Arsenate reductase posed a problem of mixed chemistry: the site addressed here set acidic, basic and aliphatic side chains close together across helices and loops. An antibody Fv covering it had to accommodate both charged and nonpolar groups. All structures and outcomes described here were model predictions, untested by experiment.

Target sequence: MKATIYHNPNCGTSRKTLEILRNGGAEVRVIEYLKTPPSREELMRLYERGGITPREGLRAKEALARELGLTDPDVADGAILDAMMEHPILIQRPLVETEKGVKLCRPQDEVRELL

Starting Fv: VH: DVQLQESGPSLVKPSQTLSLTCSVTGDSITSGSRSWIRKFPGNRLEYMGYVLSSGLTVYNPSLKSRISITRDTSKNQYYLDLNSVTTEDTATYYCANLRKGYWGQGTLVTVSA VL: DIVLTQSPATLSVTPGNSVSLSCRASQSVEVILHWYQQKSHESPRLLIKYADVLESGIPSRFRGRGRGTRFRLSINSVETEDFGMYFCQQLRSLPYTFGGGTKLEIK

This is the structural model for those sequences.
């Protein structure tokens, strides 16, 4: 089975998710989204397929999220998504797509539902 | 054919407000972030701030409350206002879309009595 | 603020030789570092984004590498059109910051 992971090698959860995918025998495509960020359209497609709102996909603990005021619950999802396009560091990871769906794998064991 | 062009006064007196316009052609100003950057004598570059597609503004803290970035989508223009200028604000000012790598040609603004 | 230190300040080279420019960050910027070229009386020109991704239209003799705090821009077989200033910029943390530049000049 084929899997795509939006990966950050400096993130423990991202590394552990990748390990689970490989140990599960998936043919894994690794995207370092900080270098090759998804387009706005692609990220929206992934979030829609996974039932994930942009707010749920936001790295809310990242200092930049507070500095931009994105943690305010009145901020619209579109504004969060626009900020992610300017600052890919704001995109929560790892995001994984397989033929079974899309999931934000935090904790990493949630990836097992896509295998 | 995306072009950005800065316009405004080349000379501003101390304590006044420096006001610049960036006129954009070939692209919508709402299709990405729109930035202001300045280059001081001696080649030091300073990022001043931006406005996102959503209208959210972000400013360099070194400019505190002196800076304002606004836009007029019907004219496809965005603006810089820098209040209470001193001679230390003398610089070449650029407007830019950093995500797409487009910069205006820059405009030198001198702050002098 | 994240300080970017570029070295050397000036680099003299004979056309045809290769050079490497350094940019060091005071704290990790991961891969969120860009390289610009600025010739006299011109606007900055984006060369490399995200440490190692060549911008469209930029000659393949330019190559970026690095991650974390240490970055390099290489120019293989320098051409006369390559002389000018080179700046790195980090976009990891606000405020965005630029390095002080490296002047590439003819030897």

Residues are numbered sequentially along each chain, with binder positions marked VH or VL. Each step was compared with the incumbent, the best design up to that point.

## Step 1: VL Asp52Asn

As far as predicted binding went, VL Asp52Asn was detrimental. In CDR-L2, the aspartate had formed a salt bridge with target Lys35, which the neutral amide only grazed. The bridge from VL framework Arg67 to target Glu32 also disappeared. With size nearly unchanged, the missing charge was the likely cause.

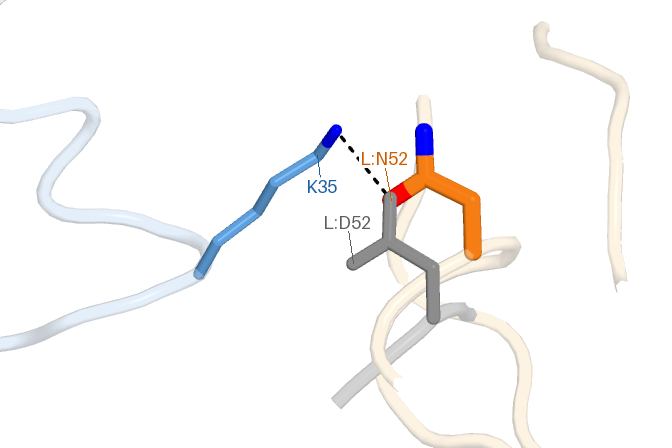
VL Asp52Asn beside target Lys35, with the old side chain gray, the new one orange and target residues blue. These views use one predicted model apiece and draw its polar contacts as dashes; the text counts only contacts that most of the models share.

## Step 2: VL Arg92Leu

Following VL Arg92Leu, the Fv was predicted to bind much more weakly. This CDR-L3 arginine had paired with target Glu62 while lying against Ile89. Leucine could offer hydrocarbon but no charge, and the model found no reliable binding arrangement.

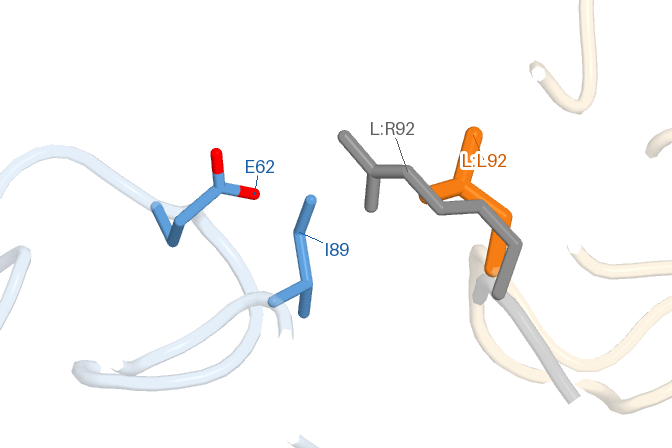
VL Arg92Leu with target Glu62 and Ile89.

## Step 3: VH Leu56Trp and VL Tyr50Trp

Together, VH Leu56Trp and VL Tyr50Trp sharply decreased computed affinity. The CDR-H2 leucine had rested on target Leu68, and the CDR-L2 tyrosine on target Lys35. The variant could not be placed with confidence. A bulky indole may have crowded either site, but the effects could not be separated.

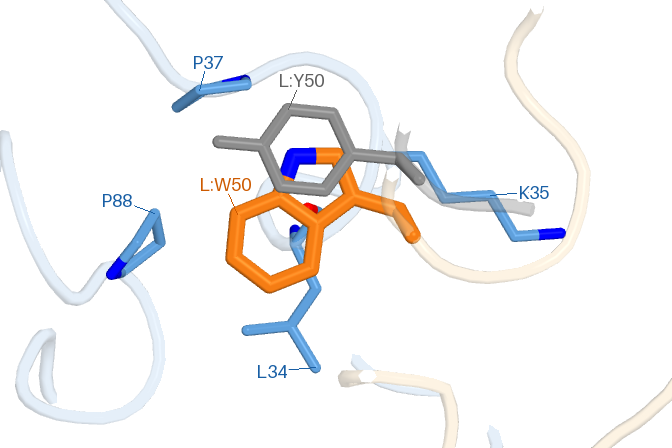
VL Tyr50Trp with target Leu34, Lys35, Pro37 and Pro88.

## Step 4: VH Ser33Asp

In silico, the affinity of VH Ser33Asp declined relative to the incumbent. The CDR-H1 serine had hydrogen-bonded to target Glu86, whereas aspartate brought a like charge close to it, probably causing repulsion. VH Ser53 gained a hydrogen bond to that glutamate, but VL Tyr96 lost its own.

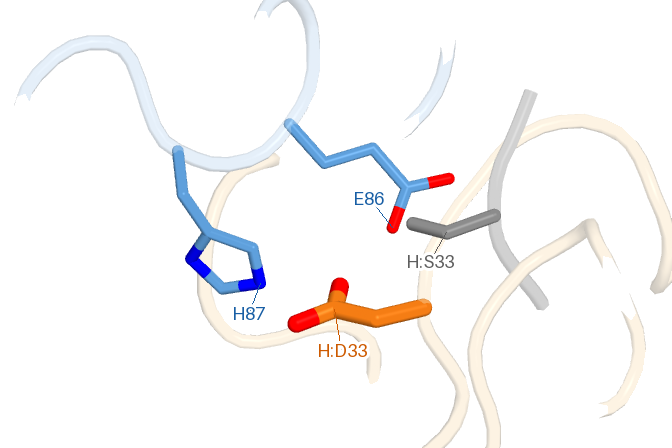
VH Ser33Asp with target Glu86 and His87.

## Step 5: VL Arg92Glu

When VL Arg92Glu was made, predicted binding went down steeply. An acid replaced the partner of target Glu62, and no dependable complex emerged. Since neutral leucine had also fared badly, losing arginine's charge and reach seemed sufficient explanation, even without repulsion.

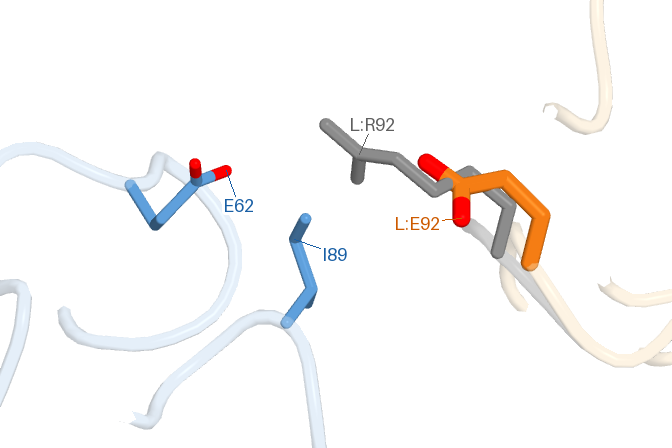
VL Arg92Glu with target Glu62 and Ile89.

## Step 6: VL Glu30Asp

Set against the incumbent, VL Glu30Asp bound better in the model and was carried forward. The shorter CDR-L1 acid kept its packing on target Leu34 but gave up a hydrogen bond to Asn8. Elsewhere, VH Arg99 gained a salt bridge to target Glu86, and VH Val58 eased off target Leu68. The local contacts did not explain the gain.

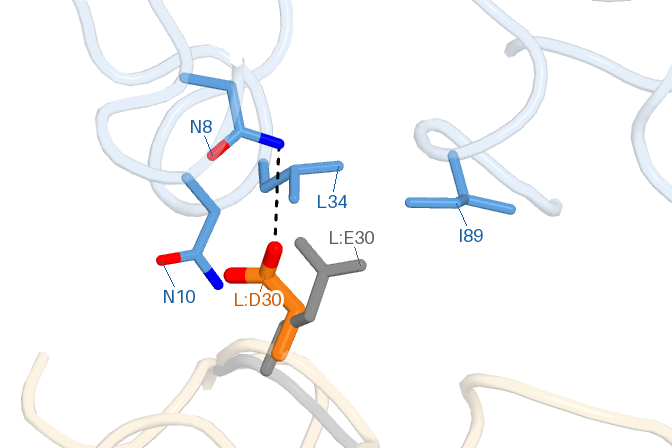
VL Glu30Asp with target Asn8, Asn10, Leu34 and Ile89.

## Step 7: VH Arg99Ile

For predicted binding, VH Arg99Ile was about neutral, so the incumbent stayed. The CDR-H3 arginine had engaged target Glu86 through a salt bridge, a hydrogen bond to its backbone and packing. Isoleucine kept only the packing, while VH Ser33 gained a backbone hydrogen bond there. A salt bridge must repay the cost of shedding water, and this one apparently added little.

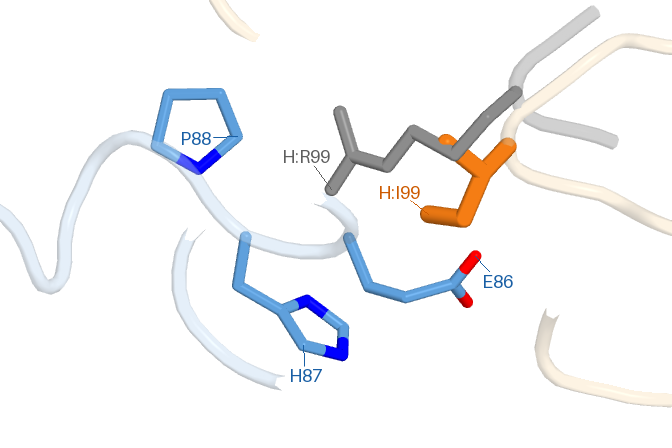
VH Arg99Ile with target Glu86, His87 and Pro88.

## Step 8: VL Val53Ile and VL Leu94Asp

After VL Val53Ile and VL Leu94Asp, modelled binding was far weaker. In CDR-L2, isoleucine packed on target Lys35, which valine had only brushed. In CDR-L3, aspartate largely gave up leucine's packing on target Leu64 and His87, and VH Tyr50 also stopped packing on that histidine. A carboxylate on this nonpolar patch was the likelier culprit, though it was not tested alone.

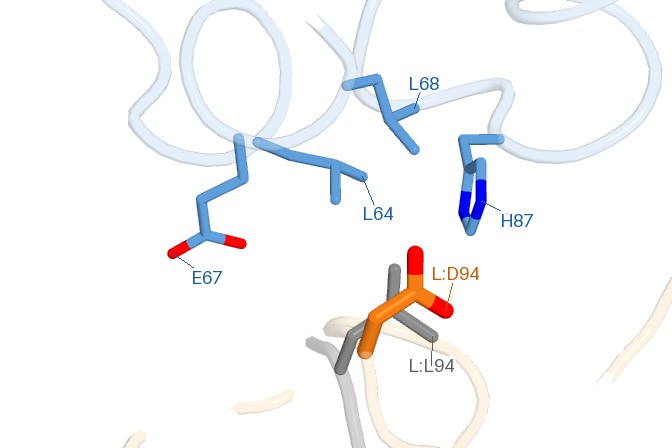
VL Leu94Asp with target Leu64, Glu67, Leu68 and His87.

## Step 9: VL Val53His

Within the Fv, VL Val53His decreased predicted affinity. Valine had made only glancing contact with target Lys35, and histidine made no lasting contact at all. So small a change hardly explained the decline.

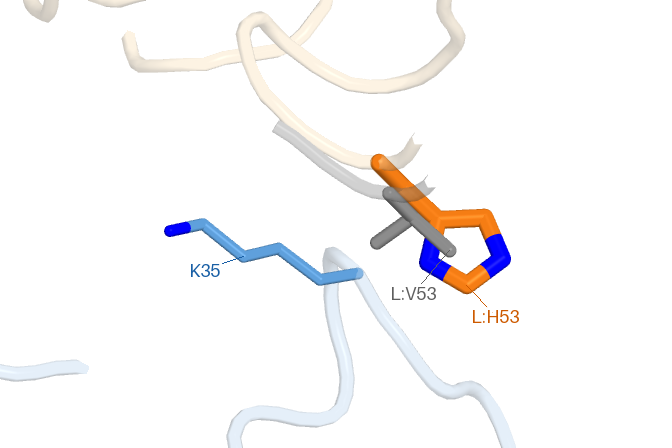
VL Val53His with target Lys35.

## Step 10: VL Asp52Tyr and VL Val53Glu

Computed affinity with VL Asp52Tyr and VL Val53Glu fell far below the incumbent's. Tyrosine packed on target Lys35 but could not keep the salt bridge, and the new glutamate merely skimmed target Lys35 and Thr36. Consistent with step 1, the acid seemed to be needed at VL 52 itself, although either substitution could have contributed.

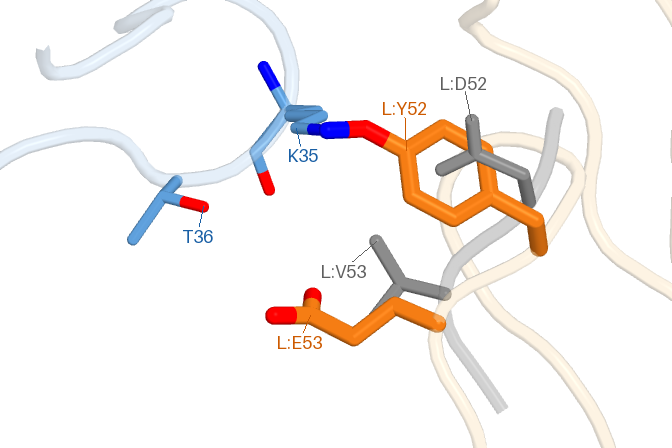
VL Asp52Tyr and VL Val53Glu with target Lys35 and Thr36.

## Step 11: VH Leu56Ile

With VH Leu56Ile made, predicted binding went up, and the variant became the incumbent. Leucine had packed on target Leu68, whereas isoleucine only lightly touched Leu68 and Leu70. Contacts thus did not account for the improvement; the β-branched side chain may have suited the conformation of CDR-H2.

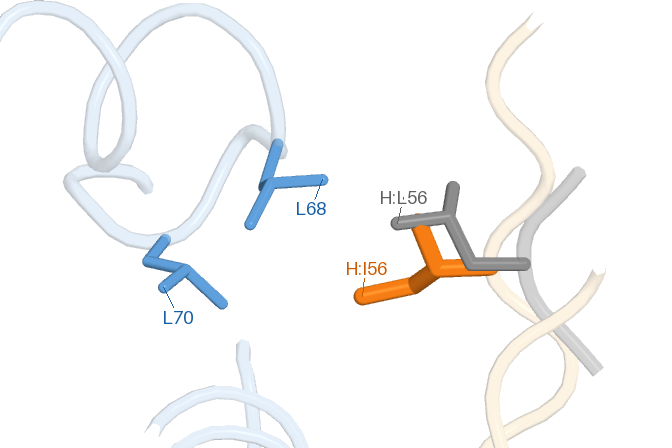
VH Leu56Ile with target Leu68 and Leu70.

## Step 12: VL Asp30Leu

Compared with the incumbent, VL Asp30Leu was predicted to bind far worse. In the incumbent, the aspartate hydrogen-bonded to target Asn10 and packed on Leu34. Leucine yielded no trustworthy pose. Both acids tried here had been seen bonding to a target asparagine, suggesting a need for a polar acceptor.

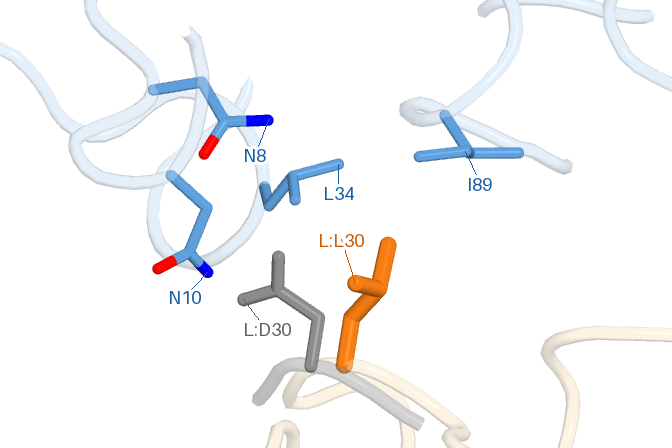
VL Asp30Leu with target Asn8, Asn10, Leu34 and Ile89.

## Step 13: VH Ser54Arg

In terms of modelled binding, VH Ser54Arg was detrimental. The CDR-H2 serine had sat against target Ala79. Arginine extended the packing to target Gly78 and Asp82 and formed a salt bridge with the latter, but also approached target Arg40. Repulsion or the cost of ordering a long side chain may have outweighed the new contacts.

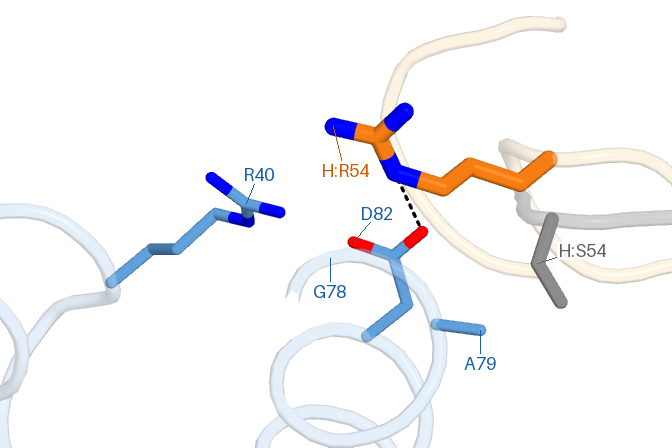
VH Ser54Arg with target Arg40, Gly78, Ala79 and Asp82.

## Step 14: VH Val58Ser and VH Arg99Ile

Following VH Val58Ser and VH Arg99Ile, the Fv was predicted to bind more strongly, and both were carried forward. In CDR-H2, serine grazed target Leu68 just as valine had. Isoleucine kept the packing on target Glu86 without arginine's hydrogen bond to its backbone. Across the interface, VL Val31 gained packing on target Leu34, and VL Asp52 on target Lys35. Arg99Ile alone had been neutral, but on an earlier incumbent, so neither substitution could be credited separately.

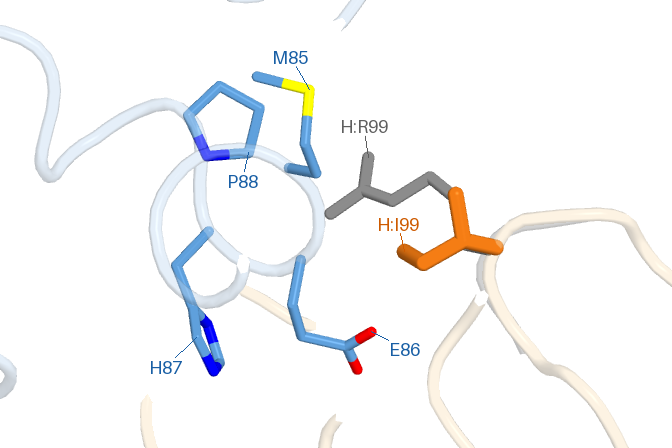
VH Arg99Ile with target Met85, Glu86, His87 and Pro88.

## Step 15: VH Ser53Arg

VH Ser53Arg left computed affinity essentially unaltered and was not retained. The CDR-H2 serine had packed on target Asp82. Arginine added a salt bridge to it but also lay against the like-charged target Arg40, so attraction and repulsion plausibly cancelled.

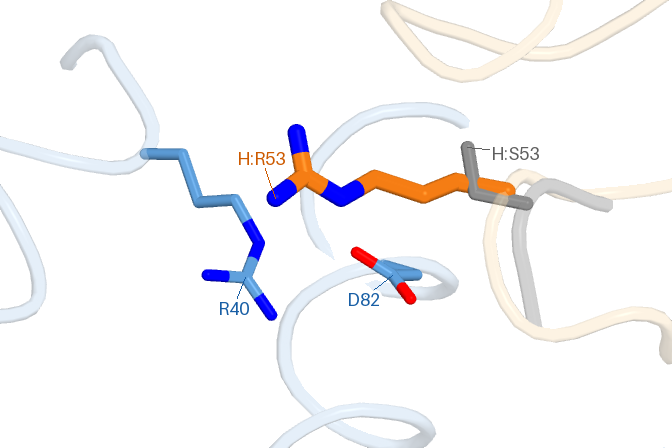
VH Ser53Arg with target Arg40 and Asp82.

## Step 16: VH Ser33Lys and VL Tyr96Asp

In silico, affinity with VH Ser33Lys and VL Tyr96Asp declined drastically. Lysine packed on target Glu86 and made a backbone hydrogen bond, but no salt bridge. The CDR-L3 tyrosine had hydrogen-bonded to target Glu86 and packed on His87, whereas aspartate held no stable contact. Losing the ring and hydroxyl probably mattered, though the lysine may have shared the blame.

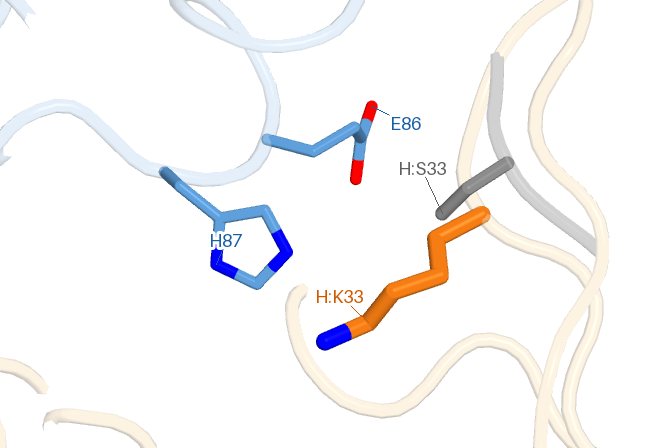
VH Ser33Lys with target Glu86 and His87.

## Step 17: VH Ser54Asn and VH Ile99Phe

When VH Ser54Asn and VH Ile99Phe were made, predicted binding dropped heavily. Asparagine stayed on target Ala79 but lost serine's packing and backbone hydrogen bond with Asp82. Phenylalanine reached target His87 as well as Glu86, while VH Tyr50, Leu52 and Ser53 each lost some packing. Either larger side chain could have displaced CDR-H2.

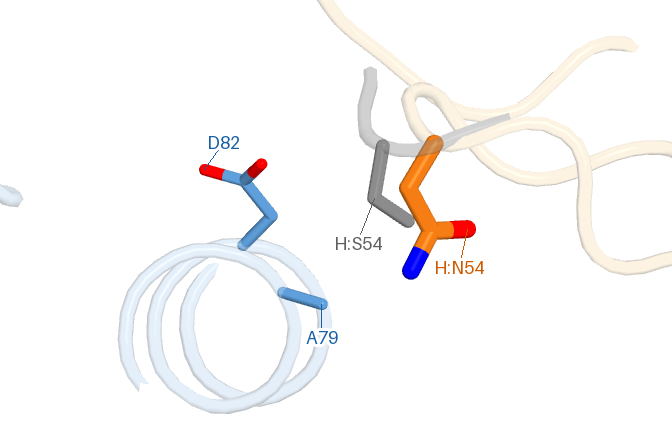
VH Ser54Asn with target Ala79 and Asp82.

## What the target wanted

The best design was the incumbent from step 14, carrying VL Glu30Asp with VH Leu56Ile, Val58Ser and Arg99Ile. It was predicted to bind far better than the starting Fv, with a confidently modelled interface.

Final Fv: VH: DVQLQESGPSLVKPSQTLSLTCSVTGDSITSGSRSWIRKFPGNRLEYMGYVLSSGITSYNPSLKSRISITRDTSKNQYYLDLNSVTTEDTATYYCANLIKGYWGQGTLVTVSA VL: DIVLTQSPATLSVTPGNSVSLSCRASQSVDVILHWYQQKSHESPRLLIKYADVLESGIPSRFRGRGRGTRFRLSINSVETEDFGMYFCQQLRSLPYTFGGGTKLEIK

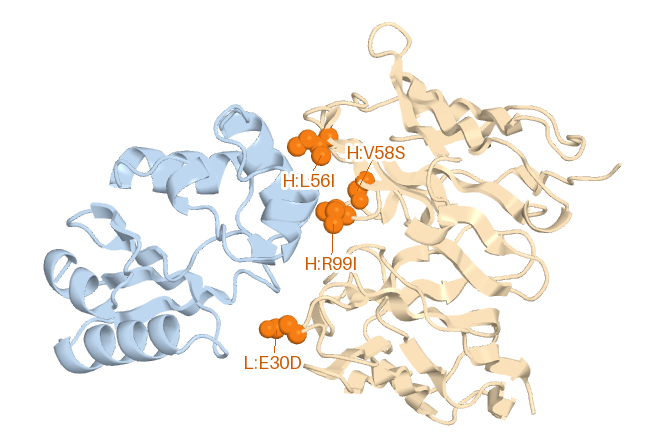
The final complex, with the target pale blue, the binder pale orange and side chains that differ from the start as orange spheres.

The predictions favored specific polar partners in VL: arginine at 92 for target Glu62, aspartate at 52 for target Lys35, and a short acid at 30 near target Asn10 and Leu34. Around target Glu86 and His87, the preferred design used neutral hydroxyls and packing, from VH Ser33, VH Tyr50, VL Tyr96 and VH Ile99. It kept hydrophobic VL Leu94 against target Leu64 and Leu68, with isoleucine at VH 56 nearby, and a small serine at VH 54 against target Ala79 and Asp82.

The predictions argued against removing those VL charges, placing an acid at VH 33, or putting histidine at VL 53. Arginines reaching target Asp82 also met Arg40 and brought no predicted gain. Acids at VL 94 or 96 and larger aromatics at VH 56, VH 99 or VL 50 were suspect too, although each was tried only alongside another substitution.